A methionine on a helix of the target lies beside leucine and isoleucine side chains from neighboring strands, forming a nonpolar patch with a polar rim. The target is the MPN domain of UPF0758 protein LCA_0852 from Latilactobacillus sakei subsp. sakei, and the binder is a 124-residue nanobody.

Target sequence: VVASSQMVGQRMIESLAGETQEQLLAVYLDVKNQIIQIKQLYLGTLNSSVAHPREVFKWAVQYSAAKFILVHNHPSGQLAPSTQDINFTKRIVNCGQLMGITCLDHLIIGSSQYLSLREEGYL

Starting binder: QVQLQESGGGLVQPGGSLRLSCAASGFTFSRSGMSWVRQAPGEGREWVSGIGYKASFKDYADSVKGRFTIARDNVKNTLYLLMDSLKSDDTAVYYCAKSSQPWPELRIGEFDSWGQGTQVTVSS

Folding the sequences together gives this model.
């Protein structure tokens, strides 16, 4: 059961440490906050031409997810989101509100720390 | 060609222990999520446990949590399932299954490769 962004962030630090490429993941959750599936949505630098809402929601619908958390790593270890990270996340949040499948947060994973876009007020 | 070969099954008394192994070849094992799935006589397949490409991400079905431990050795390309406190309900054919991504699949129909299975029988 996922109880907090910290729980997801800490598990992802352990799993993504040392990776040399960015990857974008979705952690899909049911109504009871149990993980239904973790899906790697994209491998490589995040930008608007390759990271598209339809991929996020294709899997959300297939898994019957109630909600989800976006996760991606910065191999540099820097936690600050890019403008593209913020814009992409806002699009996904808006689409989720329309679809009834809530994007709870987007976590950026560095070397030993994470940043929550929601906790930092970007969302 | 992907190959998954399970071993280590057998007959065991209730409360006993077994270690299952799955030797993997034909793919980059260290970059793939892996899972164990079981099938009891006359029943459908049941997901048991999954492990990410790094051993730090692990998950278990409620029916085995606290009793089973999933592990992997990325040098030997081998997946393990340590089964303790075995019960008669654990009697099944156990399959090693490969994910198409670095994270384990938690849904039976999403695995891209399966082993032949190894029989575990728990009888009093």
């Amino acid at each position: 059961v996922v109880a907090s962004s910290q729980m997801v962030g800490q598990r992802m630090i352990e799993s993504l440490a040392g990776e040399t490429q960015e990857q974008l993941l979705a952690v899909y959750l049911d109504v009871k906050n149990q993980i239904i599936q973790i899906k790697q949505l994209y491998l490589g630098t995040l930008n608007s031409s390759v990271a598209h809402p339809r991929e996020v929601f294709k899997w959300a619908v297939q898994y019957s997810a109630a909600k989800f958390i976006l996760v991606h790593n910065h191999p540099s270890g820097q936690l600050a989101p890019s403008t593209q990270d913020i814009n992409f996340t806002k699009r996904i949040v808006n689409c989720g509100q329309l679809m009834g499948i809530t994007c709870l947060d987007h976590l950026i994973i560095g070397s030993s720390q994470y940043l929550s876009l929601r906790e930092e007020g970007y969302l | 060609q992907v190959q998954l070969q399970e071993s280590g099954g057998g007959l065991v008394q209730p409360g006993g222990s077994l270690r299952l192994s799955c030797a993997a070849s034909g793919f980059t094992f260290s970059r793939s999520g892996m899972s164990w799935v079981r099938q009891a006589p006359g029943e459908g397949r049941e997901w048991v446990s999954g492990i990410g490409y790094k051993a730090s991400f692990k998950d278990y079905a409620d029916s085995v949590k606290g009793r089973f431990t999933i592990a992997r050795d990325n040098v030997k390309n081998t997946l393990y399932l340590l089964m303790d406190s075995l019960k008669s309900d654990d009697t099944a054919v156990y399959y090693c299954a490969k994910s198409s991504q670095p994270w384990p699949e938690l849904r039976i129909g999403e695995f891209d490769s399966w082993g032949q299975g190894t029989q575990v029988t728990v009888s009093s």

All structures here are computer models, and every effect on binding is predicted from them rather than measured. Numbering is sequential along each chain and follows no antibody scheme. Every edit is in the binder, which initially meets the target through its CDR2 and CDR3 loops.

Mutant 1 changes proline 102 to asparagine and arginine 107 to aspartate in CDR3. The proline rests on target Gln40, the arginine on target Tyr63. Is binding gained or reduced?

Prediction: Greatly reduced, with no reliable placement on the target. Losing proline's rigidity or reversing the charge could be responsible, but the two cannot be separated. The starting design stays.

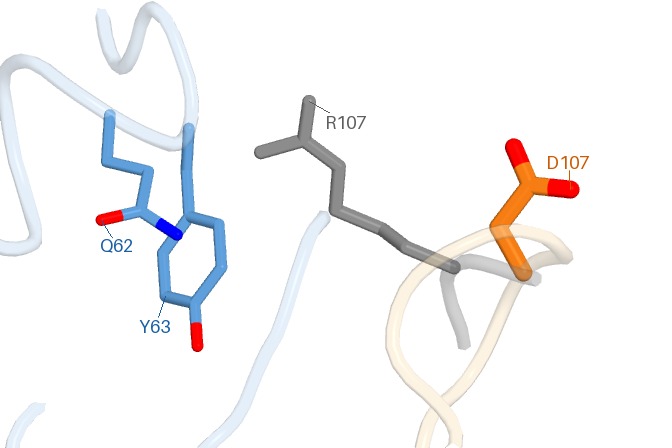
Arginine 107 to aspartate near target Gln62 and Tyr63, with the old side chain gray, the new one orange and target residues blue. Here and below, any dashes link polar atoms that lie close in one sampled model; the text counts only contacts that most of the models share.

Mutant 2 changes tyrosine 53 to phenylalanine in CDR2 and leucine 106 to tyrosine in CDR3. Tyr53 lies against target Glu19 and hydrogen-bonds to it, while Leu106 only grazes target Ile35, Ile36 and Gln37. What is this pair likely to do to binding?

Prediction: Likely enhance it, and both edits carry forward. Phe53 contacts target Ser15 and Glu19. Tyr106 covers the target from Ile35 through Ile38, its backbone hydrogen-bonding to Gln37, and binder Glu110 gains a salt bridge to target Lys39. Fuller coverage of the strand may help, though neither edit is tested alone.

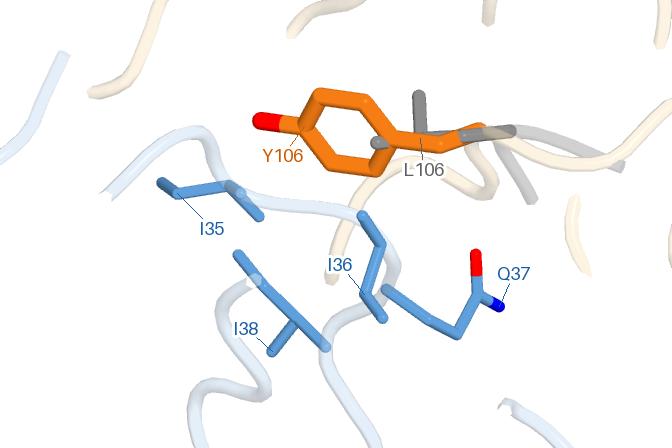
Leucine 106 to tyrosine, with target Ile35 through Ile38.

Mutant 3 changes glycine 52 to aspartate, at a CDR2 position with no lasting target contact. Would this make the binder better?

Prediction: Probably, yes, and the edit is kept. Asp52 hydrogen-bonds to target Ser15, and binder Phe57 now reaches target Ile35, although binder Arg107 loses a hydrogen bond to the target Tyr63 backbone. The carboxylate plausibly helps anchor CDR2 to the helix.

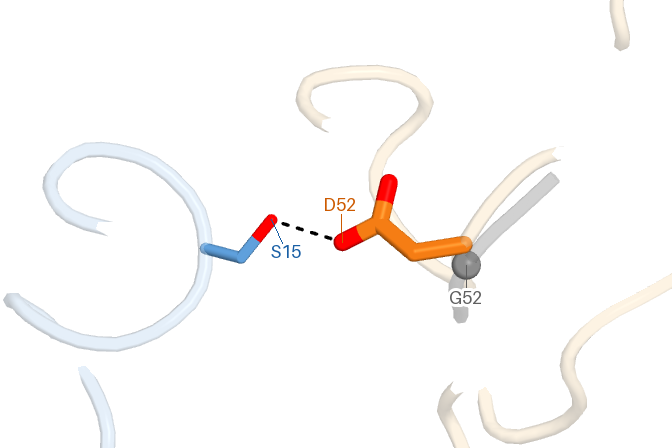
Glycine 52 to aspartate, with target Ser15.

Mutant 4 changes tryptophan 103 to methionine in CDR3. The tryptophan nestles among target Met12, Ser15, Leu16, Leu25 and Ile38 and hydrogen-bonds to target Gln23. Is this an improvement or a regression over the best design so far?

Prediction: A large regression. Met103 touches only target Met12 and Ile38, and binder Lys54 loses its salt bridge to target Glu19. A slender, flexible chain apparently cannot fill the space of the double ring.

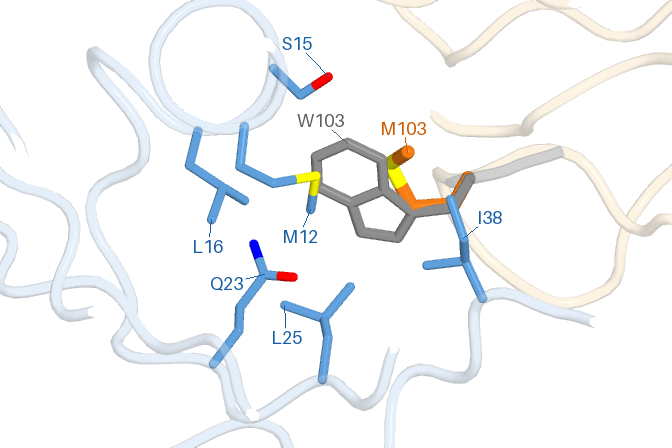
Tryptophan 103 to methionine, with target Met12, Leu16, Gln23, Leu25 and Ile38.

Mutant 5 changes glutamine 101 to isoleucine and glutamate 105 to glutamine in CDR3. Gln101 hydrogen-bonds to the target backbone at Ile38 and Gln40, and Glu105 to target Gln37. Do these edits render the binder less effective?

Prediction: Yes, far less effective, and no trustworthy complex emerges. Isoleucine's side chain cannot hydrogen-bond to the strand, a likely cause, though the second edit may contribute.

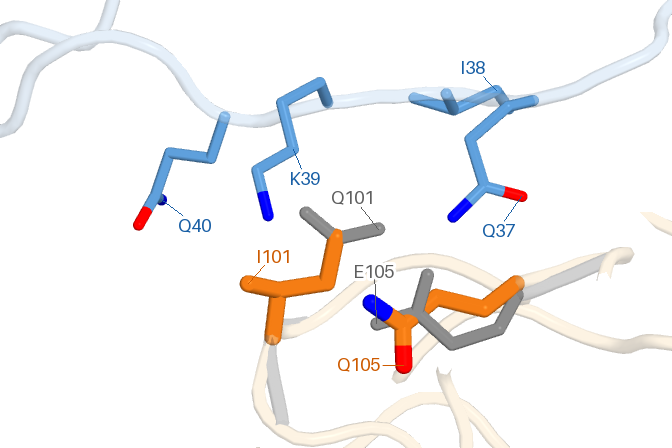
Glutamine 101 to isoleucine and glutamate 105 to glutamine, overlaid on the earlier pose beside target Gln37 through Gln40.

Mutant 6 changes tryptophan 103 to leucine, replacing the ring that sits on the patch around target Met12. Does this improve complementarity at the interface?

Prediction: No, binding worsens sharply, and the binder's position becomes uncertain. As with methionine, being hydrophobic seems insufficient without the ring's size and shape.

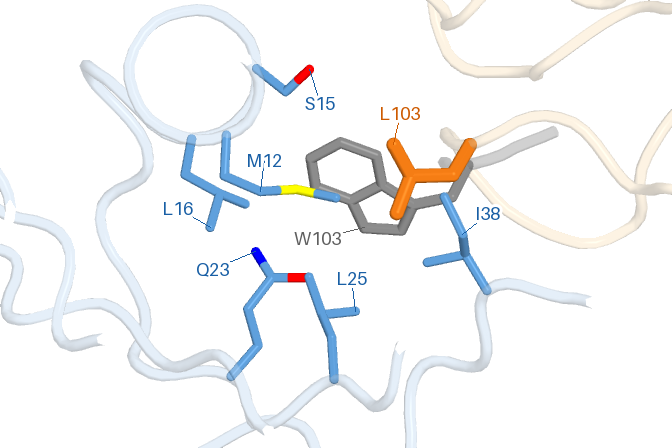
Tryptophan 103 to leucine, with target Met12, Leu16, Gln23, Leu25 and Ile38.

Mutant 7 changes aspartate 52 to serine. The aspartate hydrogen-bonds to target Ser15. Is binding gained or reduced?

Prediction: Greatly reduced. Yet Ser52 also bonds to target Ser15, and binder Ser56 adds contact with target Glu14, so the contacts do not explain the drop. Aspartate's charge or geometry may matter beyond the mere presence of a bond.

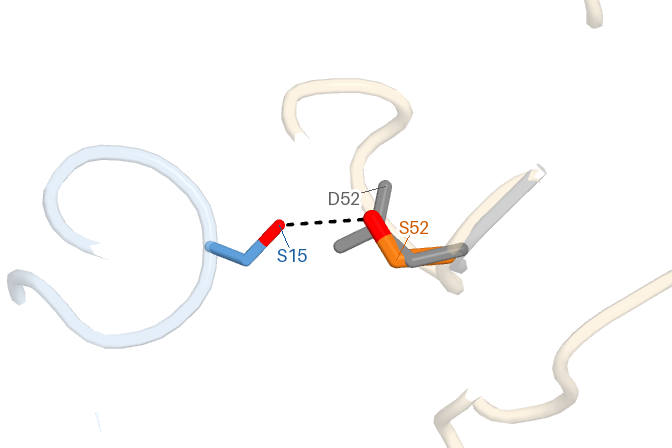
Aspartate 52 to serine, with target Ser15.

Mutant 8 changes phenylalanine 57 to tryptophan and tryptophan 103 to phenylalanine. Phe57, in CDR2, touches target Arg11, Met12, Ile35 and Ile38, while Trp103 covers the nonpolar patch and bonds to target Gln23. What is this swap likely to do to binding?

Prediction: Likely diminish it. Both new rings keep the old packing partners, but Phe103 cannot hydrogen-bond to target Gln23. Binder Tyr106 also loses target Ile36, while binder Asp59 gains a salt bridge to target Arg11. Either the missing bond or the added bulk at 57 could account for the decline.

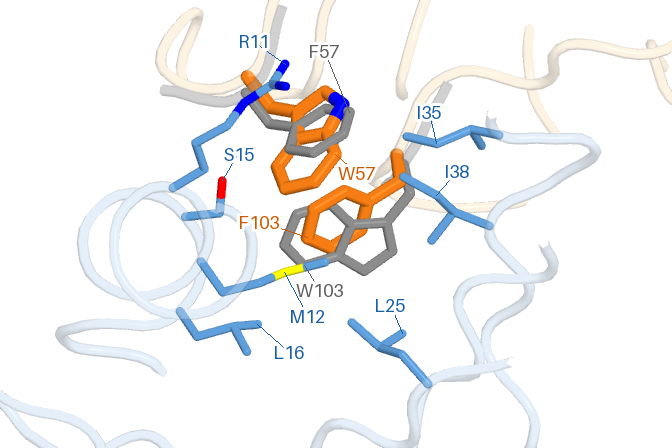
Phenylalanine 57 to tryptophan and tryptophan 103 to phenylalanine, with target Arg11, Met12, Leu25, Ile35 and Ile38.

Mutant 9 changes tryptophan 103 to lysine and glutamate 105 to glutamine. The former occupies the patch around target Met12, and the latter hydrogen-bonds to target Gln37. Would these edits make the binder better?

Prediction: Probably not; it looks far worse, with no dependable binding arrangement. Burying lysine's charge among nonpolar side chains is presumably costly, although the effect of Gln105 is not isolated.

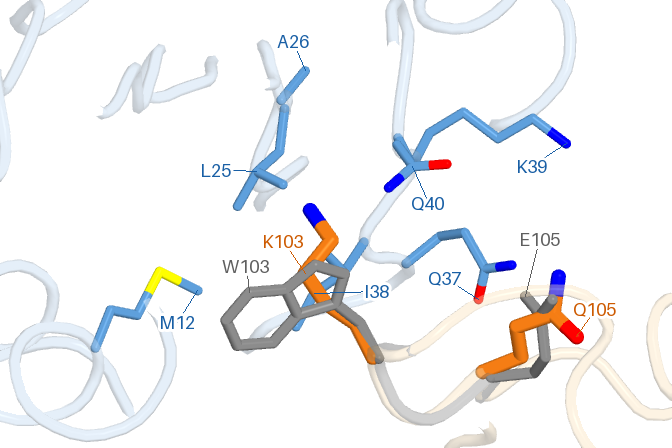
Tryptophan 103 to lysine and glutamate 105 to glutamine, overlaid on the earlier pose beside target Met12, Leu25, Gln37 and Ile38.

Mutant 10 changes tyrosine 106 to tryptophan. The tyrosine lies along target Ile35 through Ile38, its backbone bonded to Gln37. For binding, is this an improvement or a regression?

Prediction: A large regression. Trp106 keeps the backbone bond but loses target Ile36. Binder Trp103 also loses its bond to target Gln23, and binder Phe57 leaves target Met12, suggesting that the larger ring unsettles its neighbors.

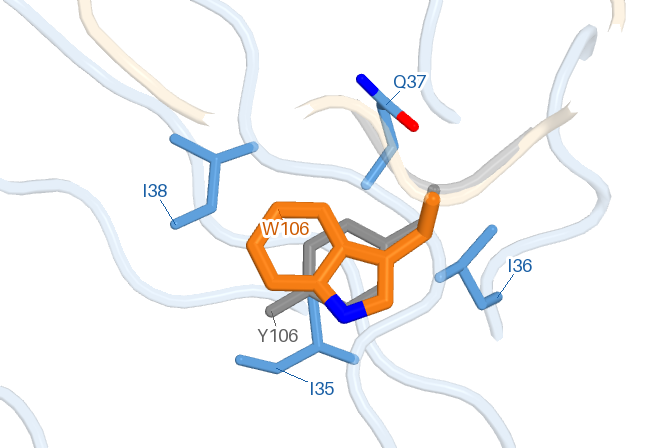
Tyrosine 106 to tryptophan, with target Ile35 through Ile38.

Mutant 11 changes phenylalanine 53 to leucine and arginine 107 to leucine. Phe53 touches target Ser15 and Glu19, and Arg107 leans on target Tyr63. Does this pair render the binder less effective?

Prediction: Yes, much less effective. Leu107 keeps target Tyr63 and adds Gln37, but Leu53 no longer reaches target Glu19. Binder Lys54 loses both its hold on target Ser15 and its salt bridge to Glu19. A looser grip by CDR2 is a plausible cause, though either edit could contribute.

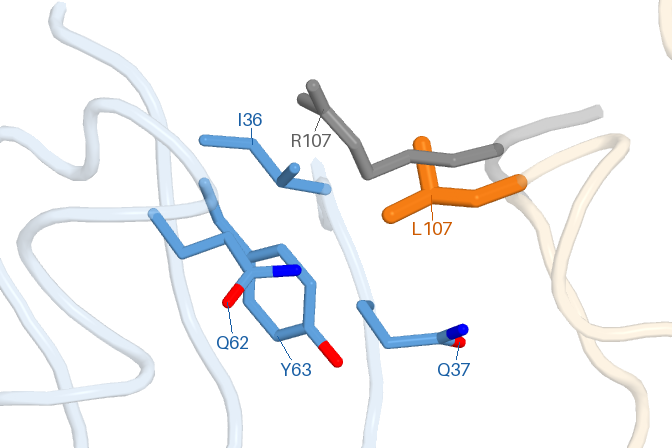
Arginine 107 to leucine, with target Ile36, Gln37, Gln62 and Tyr63.

Mutant 12 changes glutamine 101 to threonine and glutamate 110 to leucine, both in CDR3. Gln101 bonds to the target backbone at Ile38 and Gln40, while Glu110 pairs with target Lys39 and touches target Tyr63. Do these edits improve complementarity?

Prediction: No, binding worsens greatly, and the model cannot place the binder with confidence. Disturbing polar attachments at both positions may release CDR3 from the strand, but this mutant cannot show which matters more.

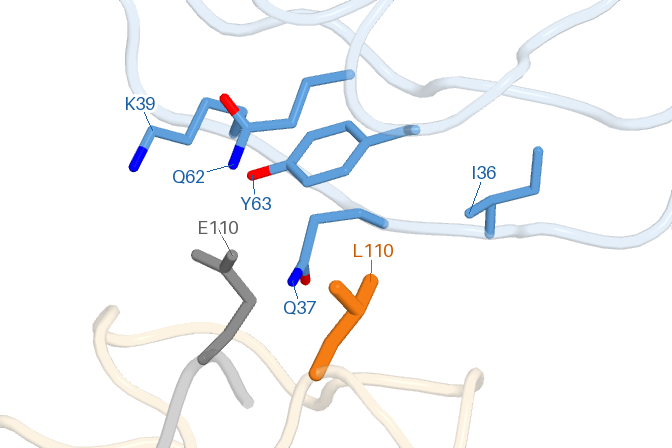
Glutamate 110 to leucine, with target Gln37, Lys39 and Tyr63.

Mutant 13 changes glutamine 101 to glutamate, putting a carboxylate in place of the amide that bonds to the backbone of target Ile38 and Gln40. Is binding gained or reduced?

Prediction: Greatly reduced. Glu101 gains a salt bridge to target Lys39 and keeps the Gln40 bond, but loses the one to Ile38. Binder Trp103 and Glu105 lose their hydrogen bonds too. An amide both donates and accepts hydrogen bonds, whereas a carboxylate only accepts, so the missing donor probably matters.

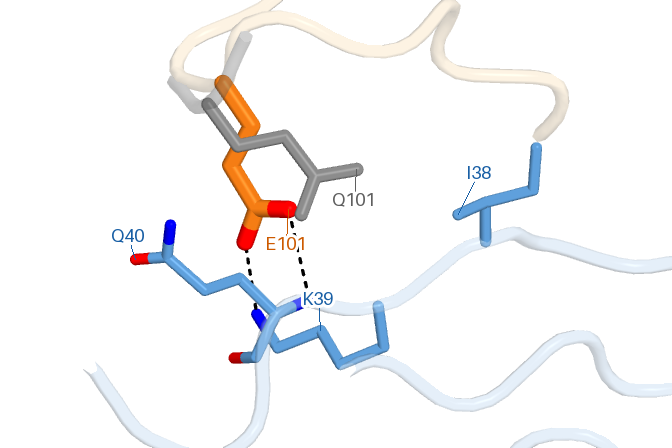
Glutamine 101 to glutamate, with target Ile38, Lys39 and Gln40.

Mutant 14 changes glutamine 101 to threonine alone, again replacing the link to the backbone of target Ile38 and Gln40. What is this likely to do to binding?

Prediction: Likely diminish it severely. Thr101 touches target Gln40 but makes neither backbone bond, presumably because it is too short. This edit could by itself explain the decline of mutant 12.

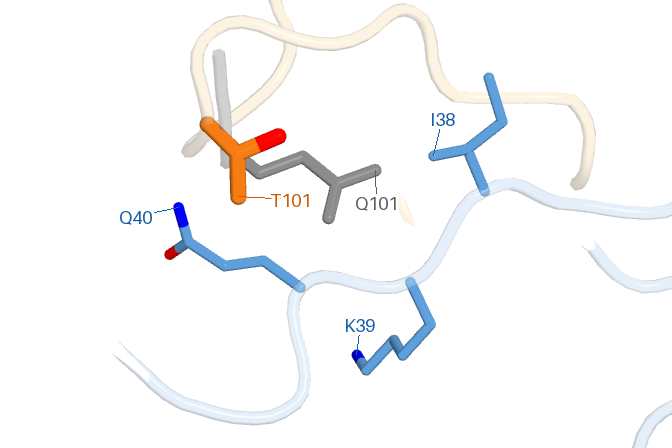
Glutamine 101 to threonine, with target Ile38, Lys39 and Gln40.

Mutant 15 changes serine 56 to glycine in CDR2. The serine hydrogen-bonds to target Ser15. Would this make the binder better?

Prediction: Probably, yes, and the edit joins the best design so far. Gly56 bonds to target Ser15 through its backbone. No added contact explains the gain, but glycine may let the loop turn with less strain.

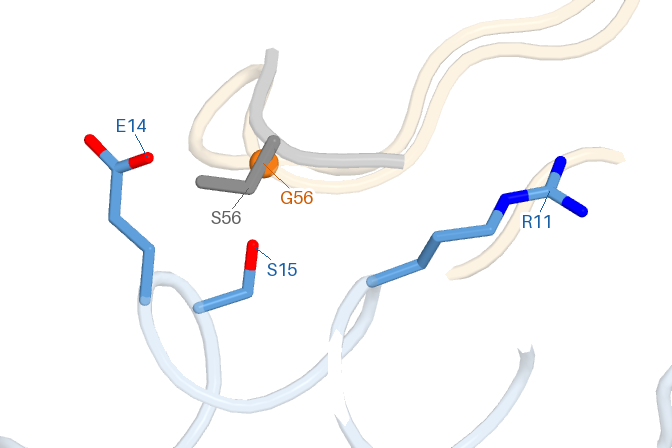
Serine 56 to glycine, with target Arg11, Glu14 and Ser15.

Mutant 16 changes tyrosine 106 to isoleucine, replacing the ring that spans target Ile35 through Ile38. Is this an improvement or a regression over the best design so far?

Prediction: A regression. Ile106 keeps the backbone bond to target Gln37, but its packing shrinks to target Ile35 and Ile36, and binder Phe57 loses target Met12. Taken with the tryptophan result, this suggests that tyrosine has a suitable reach without excess bulk.

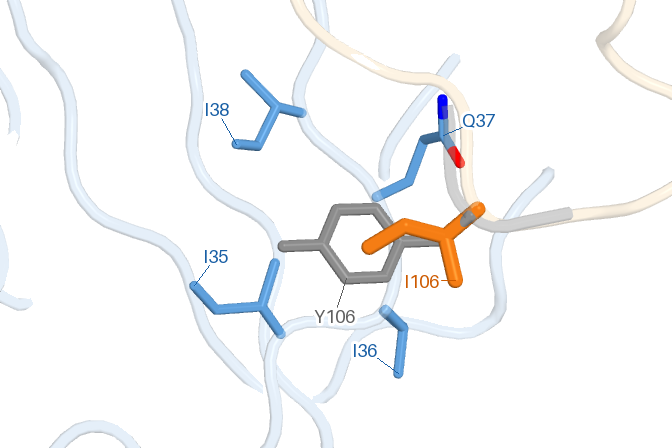
Tyrosine 106 to isoleucine, with target Ile35 through Ile38.

Mutant 17 changes aspartate 52 to arginine and glutamate 110 to valine. Asp52 bonds to target Ser15. Glu110 pairs with target Lys39, and now both touches and hydrogen-bonds to target Tyr63. Do these edits render the binder less effective?

Prediction: Yes, far less effective, with no convincing bound model. Since even serine fares poorly at 52, a long, positive arginine is a likely cause, though valine may share the responsibility.

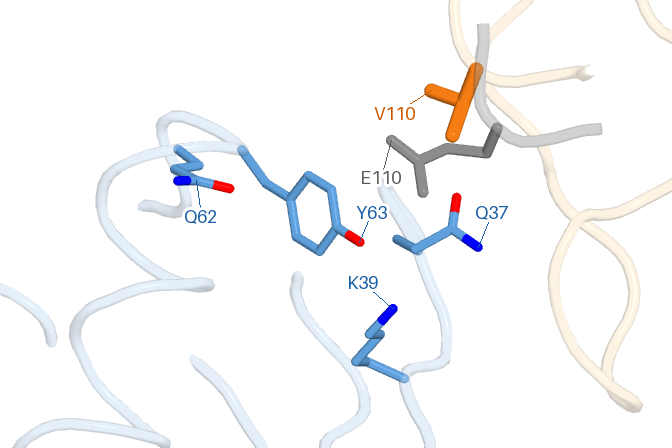
Glutamate 110 to valine, with target Gln37, Lys39, Gln62 and Tyr63.

Mutant 18 changes glutamate 110 to leucine alone, replacing the partner of target Lys39 and Tyr63. Does this improve complementarity?

Prediction: No, binding is about unchanged, and Glu110 stays. Leu110 gives up the salt bridge and hydrogen bond but rests against target Gln37 and Tyr63. That packing may compensate, or the polar contacts may be worth little in competition with water.

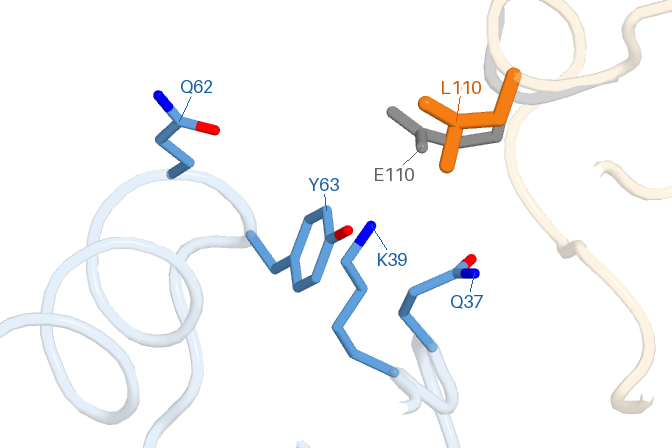
Glutamate 110 to leucine, with target Gln37, Lys39, Gln62 and Tyr63.

The best design overall is mutant 15, which is predicted to bind far better than the start. It combines glycine 52 to aspartate, tyrosine 53 to phenylalanine, serine 56 to glycine and leucine 106 to tyrosine.

Final binder: QVQLQESGGGLVQPGGSLRLSCAASGFTFSRSGMSWVRQAPGEGREWVSGIDFKAGFKDYADSVKGRFTIARDNVKNTLYLLMDSLKSDDTAVYYCAKSSQPWPEYRIGEFDSWGQGTQVTVSS

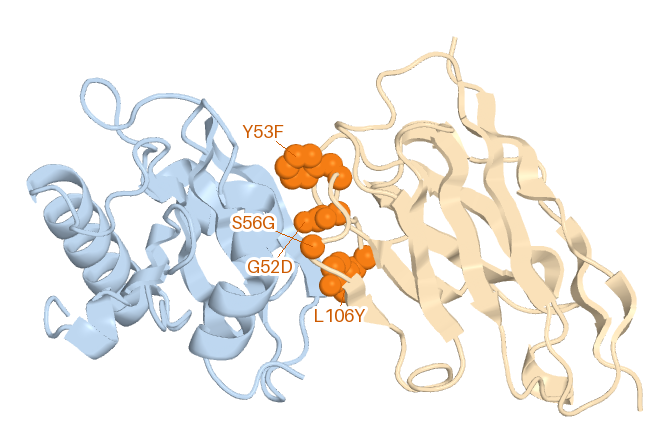
The whole final complex, with the target pale blue, the binder pale orange and side chains that differ from the start as orange spheres.

For this target, the predictions favor a CDR3 that fills the nonpolar patch and grips the adjacent strand. That means tryptophan at binder position 103, covering target Met12, Leu16, Leu25 and Ile38 while bonding to Gln23; glutamine at binder 101, bonding to the target backbone; and tyrosine at binder 106, lying along target Ile35 through Ile38.

In CDR2, they favor aspartate at 52 and glycine at 56 against target Ser15. The preferred design also has phenylalanines at 53 and 57 against the helix and Lys54 paired with target Glu19, although none of these is tested alone. Binder position 110 is more forgiving, accepting glutamate or leucine.

The predictions argue against smaller or charged side chains at binder 103, loss of the amide at 101, tryptophan or isoleucine at 106, and serine or probably arginine at 52. Above all, they favor keeping the close aromatic fit and the hydrogen bonds to the target backbone over seeking a salt bridge to target Lys39.